Shaping a minibinder against a NifU-family FeS assembly protein

The starting design was an 89-residue minibinder that rested its first and third helices against the target, a NifU-family SUF system FeS assembly protein from Cyanophyceae, or possibly one domain of it. All structures and binding effects described here were computed rather than measured, so however plausible, they remain predictions.

Target sequence: MNRQQQLILDHYKQPHHRGRTALVHRSHQGRTPYCGDIINLTIQLNASEEIIEDLQFEGNGCVICLASADLMAEAVRGKRVHEALQMVEQFRQMMQGQGKFPDYPQELAKLNSLQTITHPLRIKCANLAWYTLKAALSQPLADR

Starting binder: GPKYPPDTPAGILEKRLRNMLMSLRASRAVLRAAYRAKGKLGDPRYQRVDAKFTEELELVKKARSLDGLPEKVARFLFEVDDAYAAVQQ

Folding the sequences together gives this model.
Amino acid sequence: MNRQQQLILDHYKQPHHRGRTALVHRSHQGRTPYCGDIINLTIQLNASEEIIEDLQFEGNGCVICLASADLMAEAVRGKRVHEALQMVEQFRQMMQGQGKFPDYPQELAKLNSLQTITHPLRIKCANLAWYTLKAALSQPLADR
Amino acid sequence: GPKYPPDTPAGILEKRLRNMLMSLRASRAVLRAAYRAKGKLGDPRYQRVDAKFTEELELVKKARSLDGLPEKVARFLFEVDDAYAAVQQ
Repeated sequence: MNRQQQLILDHYKQPHHRGRTALVHRSHQGRTPYCGDIINLTIQLNASEEIIEDLQFEGNGCVICLASADLMAEAVRGKRVHEALQMVEQFRQMMQGQGKFPDYPQELAKLNSLQTITHPLRIKCANLAWYTLKAALSQPLADR
Repeated sequence: GPKYPPDTPAGILEKRLRNMLMSLRASRAVLRAAYRAKGKLGDPRYQRVDAKFTEELELVKKARSLDGLPEKVARFLFEVDDAYAAVQQ
């Protein structure tokens, strides 16, 4: 097993962002039609709704699905909402063989580990969390 | 449908094992299709990985707990990923 595969396995075994955020400003559930993976994403935004203060995931799925969710949460935490949406598109392109993330900072560089996944059904597993993030960030905030 | 209520420990285990079986079977079918398309079903690397699918499926079918099983299946599926990438060269 190579270093990139080991990093993926480590994020599956010891996720840092599994749970629910303390405040939930946006949330969404993503599902795959093929393998039964489910990701529930919760997002805490700052007061102006421009910055992702925290995001957490729950769910069940394969190793790729859950590791991708944890890597995603680590990478987009603290980013502006519009930057996170750009990263969703960048990740989709990378999984289609188009480009990669920068080698710095570490949380972006770690996303490149998922380039090892070229099997078409497992690519869908890697994309689920990112699809769920896009859906969550595209929803209007619930009235308080 | 499910043999146990889905919110119980037994129901959660059943769903997790069923999802592993689905993933293994789908991955096996995709790998075979890729090797067949290249005329490489006789390749020793493919045959070795395909035989290991049989072992992994039996392990999941007989499991009574998750006890290390998700990691074991994940390590095998990385071997499948490697074999898939190799045939696409």

Helix 3 supplied most of the interface. Its F78 lay among the target's M1, Q5, I8, I64 and I117, and its Y84 against target T118, H119 and P120. Binder E71 and D81 formed salt bridges with target K13 and R122, respectively. From helix 1, S27 and V30 met the target's surface around H119. Each step edited the best design so far, called the parent.

The first step, V30->N in helix 1, reduced predicted binding. Valine had nestled against target H119, P120 and L121, whereas asparagine reached only H119, hydrogen bonding to it. The new bond apparently did not repay the loss of nonpolar contact with proline and leucine.

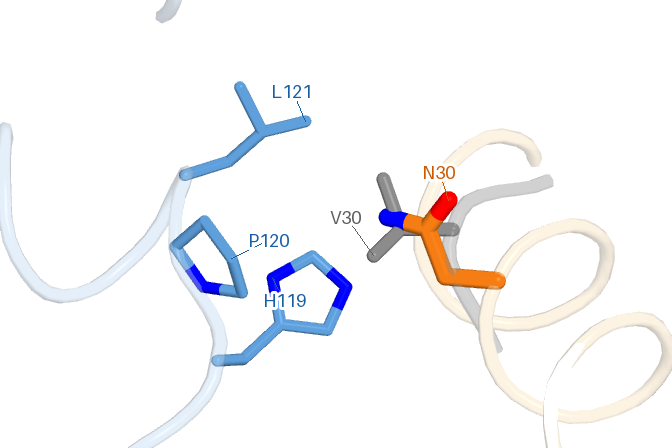
V30->N beside target H119, P120 and L121, with the old side chain gray, the new one orange and target residues blue. Dashes in these pictures mark polar contacts in a single prediction; the text goes by what most predictions agree on, which may be fewer bonds.

F78->T, in helix 3, was predicted to destabilize the complex greatly. Of the target residues around the ring, threonine retained only Q5, probably being too small to fill this largely hydrophobic hollow. Binder R16 gained a hydrogen bond to target Y12, but binder E71 and D82 lost their polar links to target K13 and Q5.

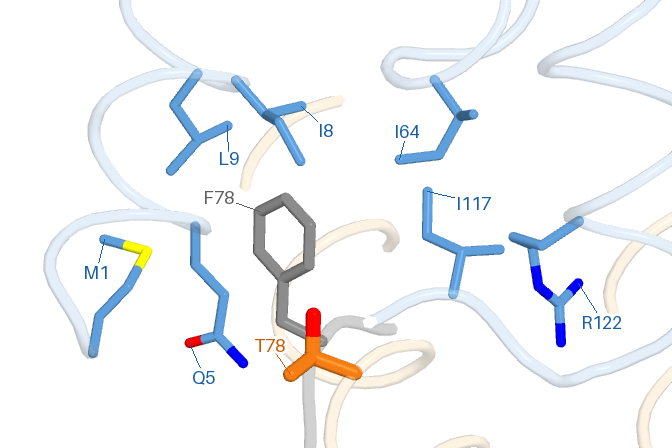
F78->T among target M1, Q5, I8, I64 and I117.

With F78->Q, predicted binding was reduced. Glutamine touched target Q5 and hydrogen bonded to target T116, and binder R16 bonded to target N60, while E71 and D82 lost the same links as before. Both replacements gave up the target's methionine and isoleucines, suggesting that hydrogen bonds were a poor substitute for covering them.

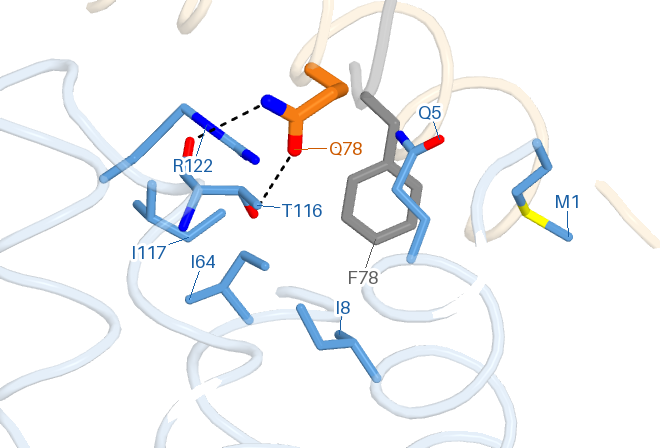
F78->Q with target Q5, I8, I64, T116 and I117.

The next step combined R16->S in helix 1 with P70->I in helix 3, and predicted binding was about unchanged. Serine let go of target N60, isoleucine took over proline's contact with target Y12, and binder L77 slipped off target R122. Neither original side chain seemed essential, although paired edits can mask each other. The parent was retained.

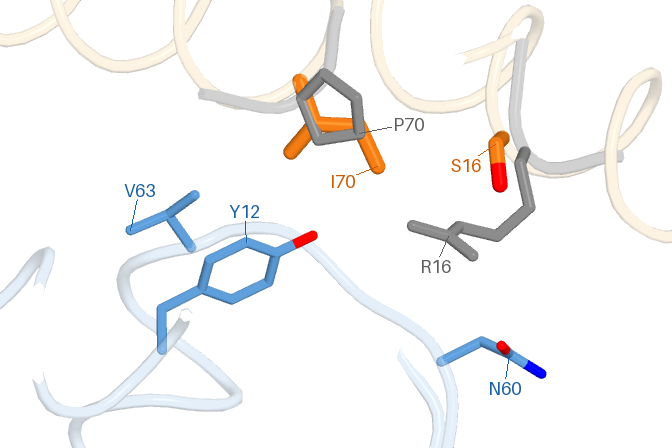
P70->I and R16->S with target Y12, N60 and V63.

A74->V, in helix 3, was predicted to destabilize the complex. Both residues touched target V63, so the contacts did not explain the result. One possibility is that valine, which branches right next to the backbone, fitted this helical site less comfortably.

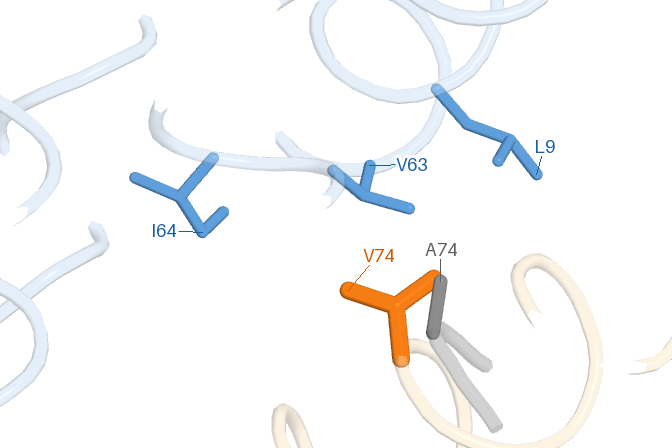
A74->V near target L9, V63 and I64.

R16->K made little difference to predicted binding and was not kept. Lysine preserved the positive charge and hydrogen bonded to target N60, where arginine had simply rested, while binder P70 lost touch with target Y12. Position 16 again appeared tolerant.

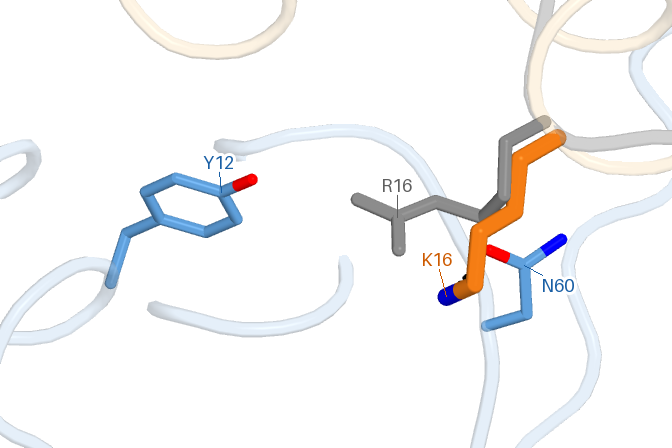
R16->K with target Y12 and N60.

After A37->E in helix 1, predicted binding stayed level, and the parent stood. Neither residue made lasting contact with the target, so the added charge presumably had no partner. Binder L77 parted from target R122 at no evident cost.

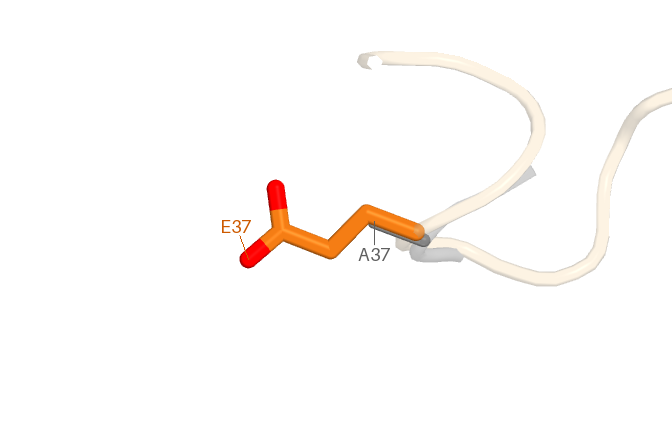
A37->E, with no target residue near enough to draw.

Predicted binding fell with V30->L. Leucine is hydrophobic like valine, yet it held none of valine's contacts with target H119, P120 and L121. Taken with the asparagine result, this suggested that the site selected for compact shape as well as nonpolar character.

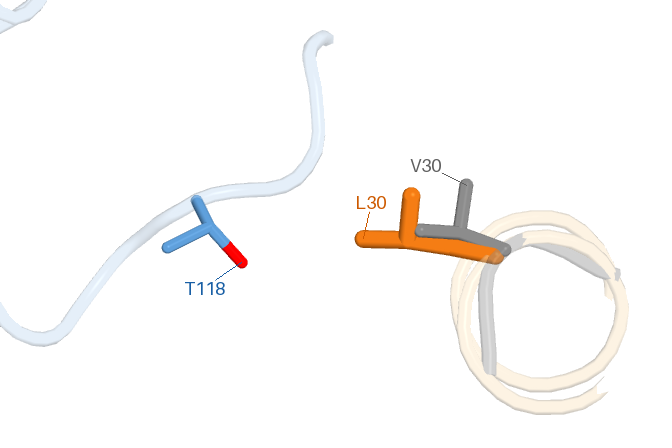
V30->L with target T118, the old binder overlaid on the new pose.

Together, A74->W and D81->E were predicted to destabilize the complex severely. Tryptophan spread beyond target V63 to C62, I64 and R122. At binder position 81, the salt bridge to target R122 disappeared, and the longer glutamate instead touched target I117 and hydrogen bonded to T118 and H119. Target R122 also left binder L77 and bonded to binder S23 and S27. This rearrangement around the arginine may have been costly, but neither edit could be blamed alone.

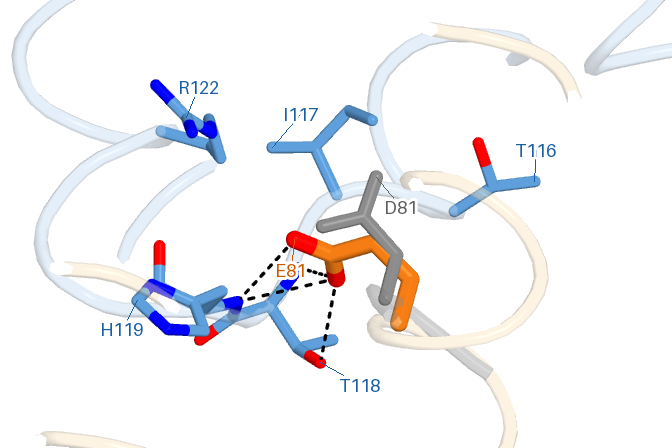
D81->E with target I117, T118, H119 and R122.

N19->D in helix 1, paired with R75->E in helix 3, improved predicted binding. Asparagine had only grazed target C35 and G36, while aspartate settled against C35. Glutamate kept arginine's contact with target M1 but not with L9. Binder E71 exchanged its salt bridge to target K13 for contact with Y12, and binder D81 gained contact with target I117 and a backbone hydrogen bond to T118. The benefit may have come from this reseating, though the edits' shares were unresolved. Both were carried into the new parent.

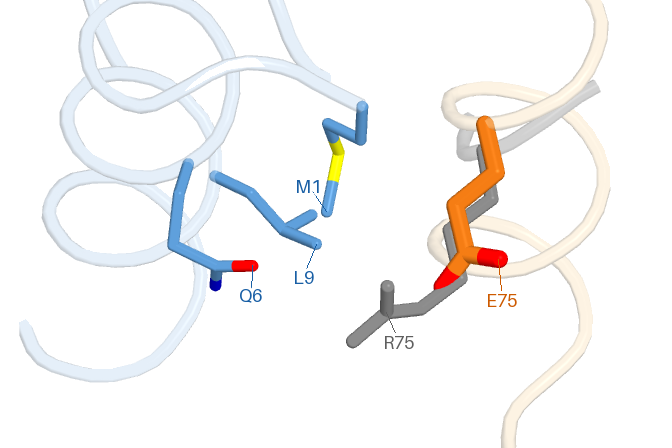
R75->E near target M1, Q6 and L9.

On that parent, E75->Q with D81->A reduced predicted binding. Glutamine touched target M1 just as glutamate had. Alanine kept the bond from its own backbone to target T118, but lost the salt bridge to R122 and the hydrogen bonds to the backbone of T118 and H119. Binder L77 and F78 also shed contacts, although binder S23 gained a bond to target R122. The missing carboxylate at 81 was the likelier cause, but it was not tested separately.

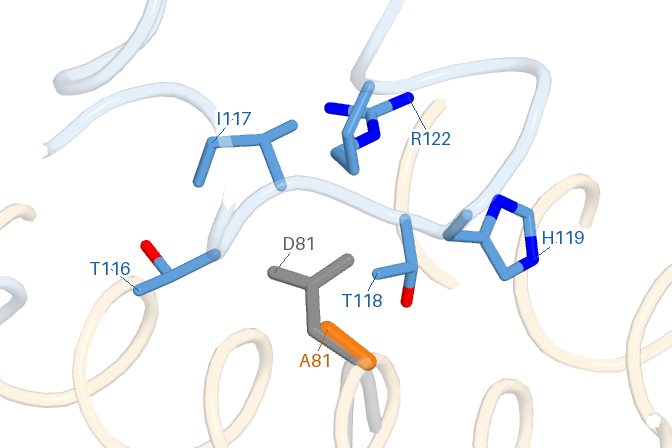
D81->A with target I117, T118, H119 and R122.

Y84->W, in helix 3, was predicted to destabilize the complex. Tryptophan covered target T118, H119 and P120 as tyrosine had and hydrogen bonded to the T118 backbone, while binder M22 reached target Y34. However, binder D81 lost its contact with target I117 and its bonds to T118. In this parent, the larger ring may have gained its hold at a neighbor's expense.

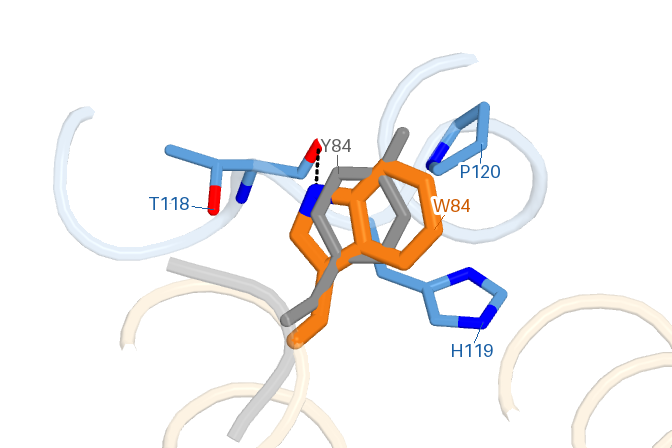
Y84->W against target T118, H119 and P120.

Combining E71->D and Y84->H in helix 3 sharply reduced predicted binding. The shorter aspartate formed a salt bridge with target K13 but no longer reached L9 or Y12. Histidine kept tyrosine's partners and hydrogen bonded to target T118, yet binder D81 lost its bonds to target T118 and H119. Either loss could have mattered, and the new polar contacts evidently did not compensate.

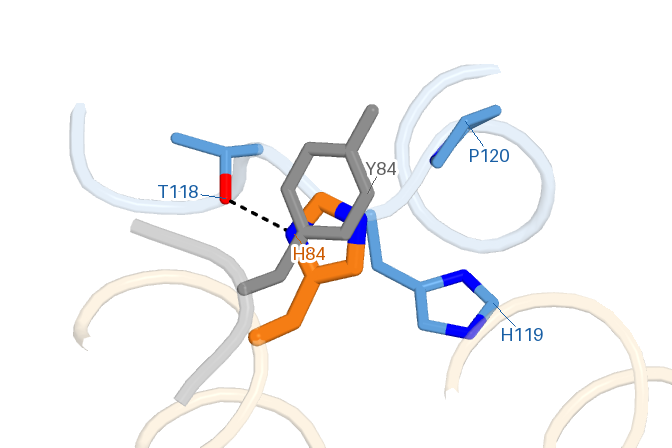
Y84->H against target T118, H119 and P120.

A74->E was predicted to stabilize the complex. Where alanine had touched only target V63, glutamate also lay against I64 and formed a salt bridge with R122. Its flexible chain probably suited the site by laying carbon against the hydrophobic residues while delivering a negative charge to the arginine, a pairing neither valine nor tryptophan could offer. Binder F78 lost contact with target I64, and binder D82 its bond to target Q5. The edit joined the parent.

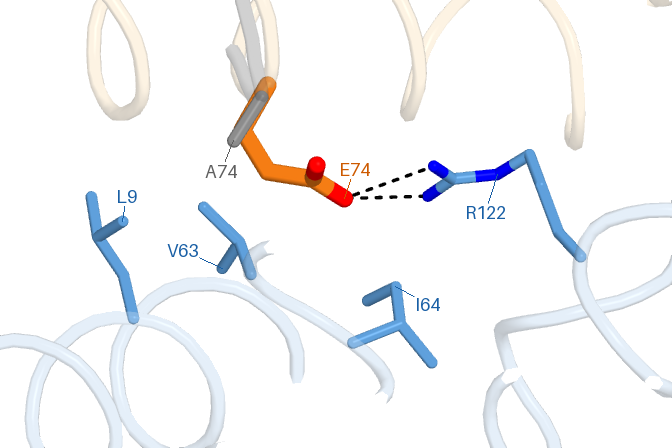
A74->E among target L9, V63, I64 and R122.

The reversal E75->R left predicted binding essentially unchanged. Arginine kept target M1 and regained L9, and binder D82 recovered its bond to target Q5, but the restored positive charge sat near target K13. These effects may have cancelled. The result hinted that N19->D had mattered more in the earlier pair, although binder E74 had since changed the setting. The parent kept E75.

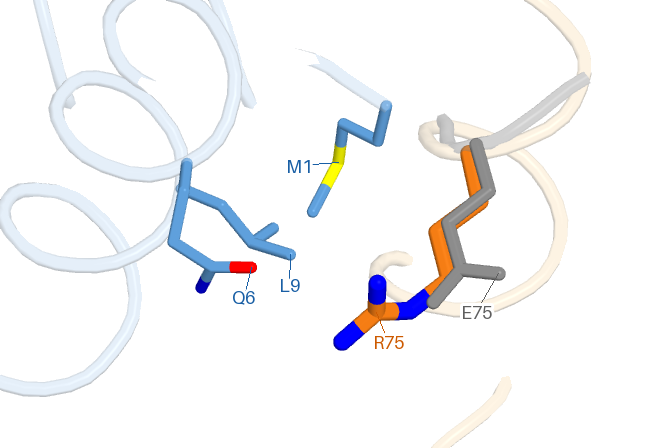
E75->R near target M1, Q6 and L9.

With S27->I in helix 1, predicted binding improved. The hydrogen bond from this residue's backbone to target H119 survived, and isoleucine added side-chain contact with target H119, L121 and R122. Serine had apparently left useful surface uncovered, and because the bond came from the backbone, its hydroxyl could be spared. This design became the parent.

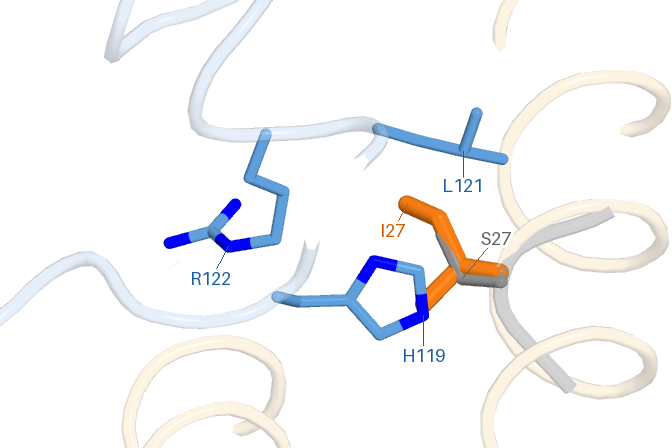
S27->I beside target H119, L121 and R122.

Y84->W was then tried on the updated parent, and predicted binding held about steady. Either ring lay against target T118, H119 and P120, and binder A85 lost contact with T118. This time binder D81 kept its bonds, which may explain why the same edit fared differently. Tyrosine stayed.

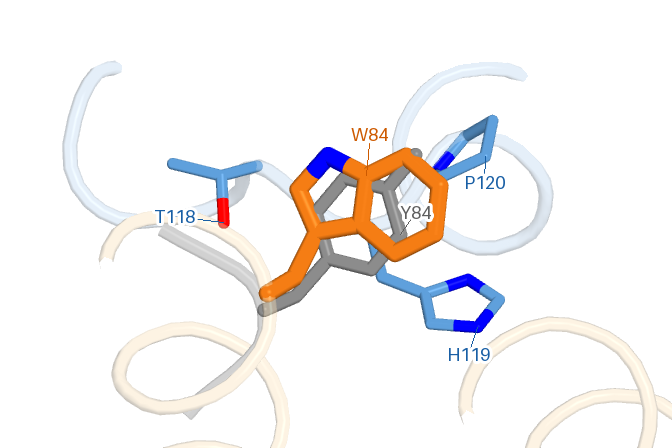
Y84->W with target T118, H119 and P120.

A26->F, in helix 1, had no appreciable effect on predicted binding. Alanine had only brushed target L121, whereas phenylalanine reached target Y34. The new aromatic contact seemed to bring no net benefit, and the edit was not adopted.

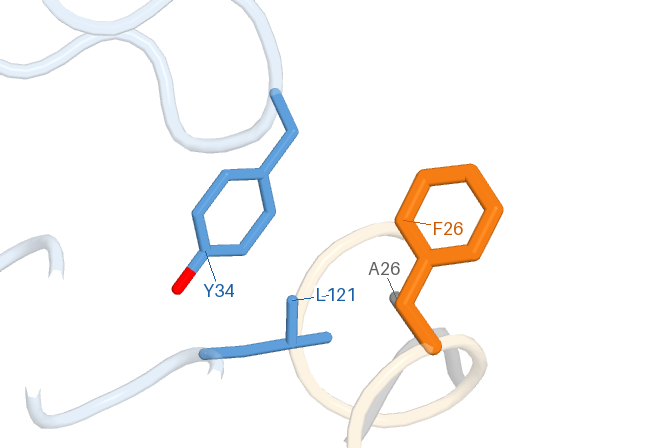
A26->F with target Y34 and L121.

The best design overall carried N19->D, S27->I, A74->E and R75->E. Its predicted binding was greatly improved over the start, and its interface was modelled with confidence.

Final binder: GPKYPPDTPAGILEKRLRDMLMSLRAIRAVLRAAYRAKGKLGDPRYQRVDAKFTEELELVKKARSLDGLPEKVEEFLFEVDDAYAAVQQ

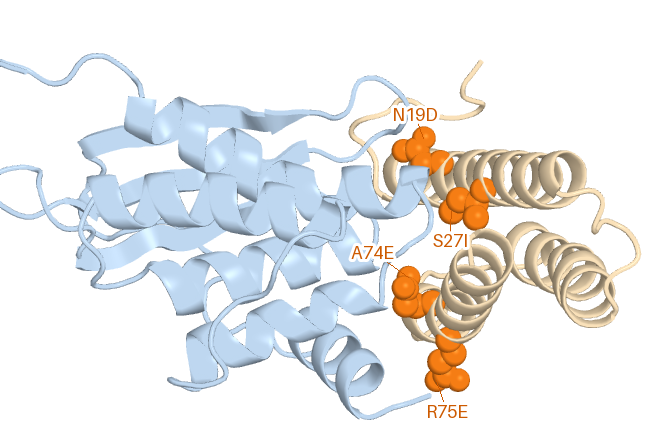
The whole final complex, with the target pale blue, the binder pale orange and side chains that differ from the start as orange spheres.

Along binder helix 3, the predictions favored a large hydrophobic residue, phenylalanine, at 78 to cover target M1, I8 and I117. They also favored acidic partners for target R122: glutamate at 74, lying across target V63 and I64, and aspartate at 81, which also bonded to the backbone of target T118 and H119. Tyrosine at 84 covered the same stretch of the target and was not bettered. On helix 1, they favored isoleucine at 27 and valine at 30 against the target's surface around H119 and L121. Binder D19 and E75 were supported only as a pair, while positions 16, 26, 37, 70 and 75 appeared tolerant.

The predictions argued against small or polar residues at binder position 78, asparagine or leucine at 30, and valine at 74. Tryptophan at 74, aspartate at 71, histidine at 84 and replacements at 81 also deserved caution, though each was tried only alongside another edit. Above all, they disfavored gaining a hydrogen bond at the price of hydrophobic contact or of the bonds made by binder D81.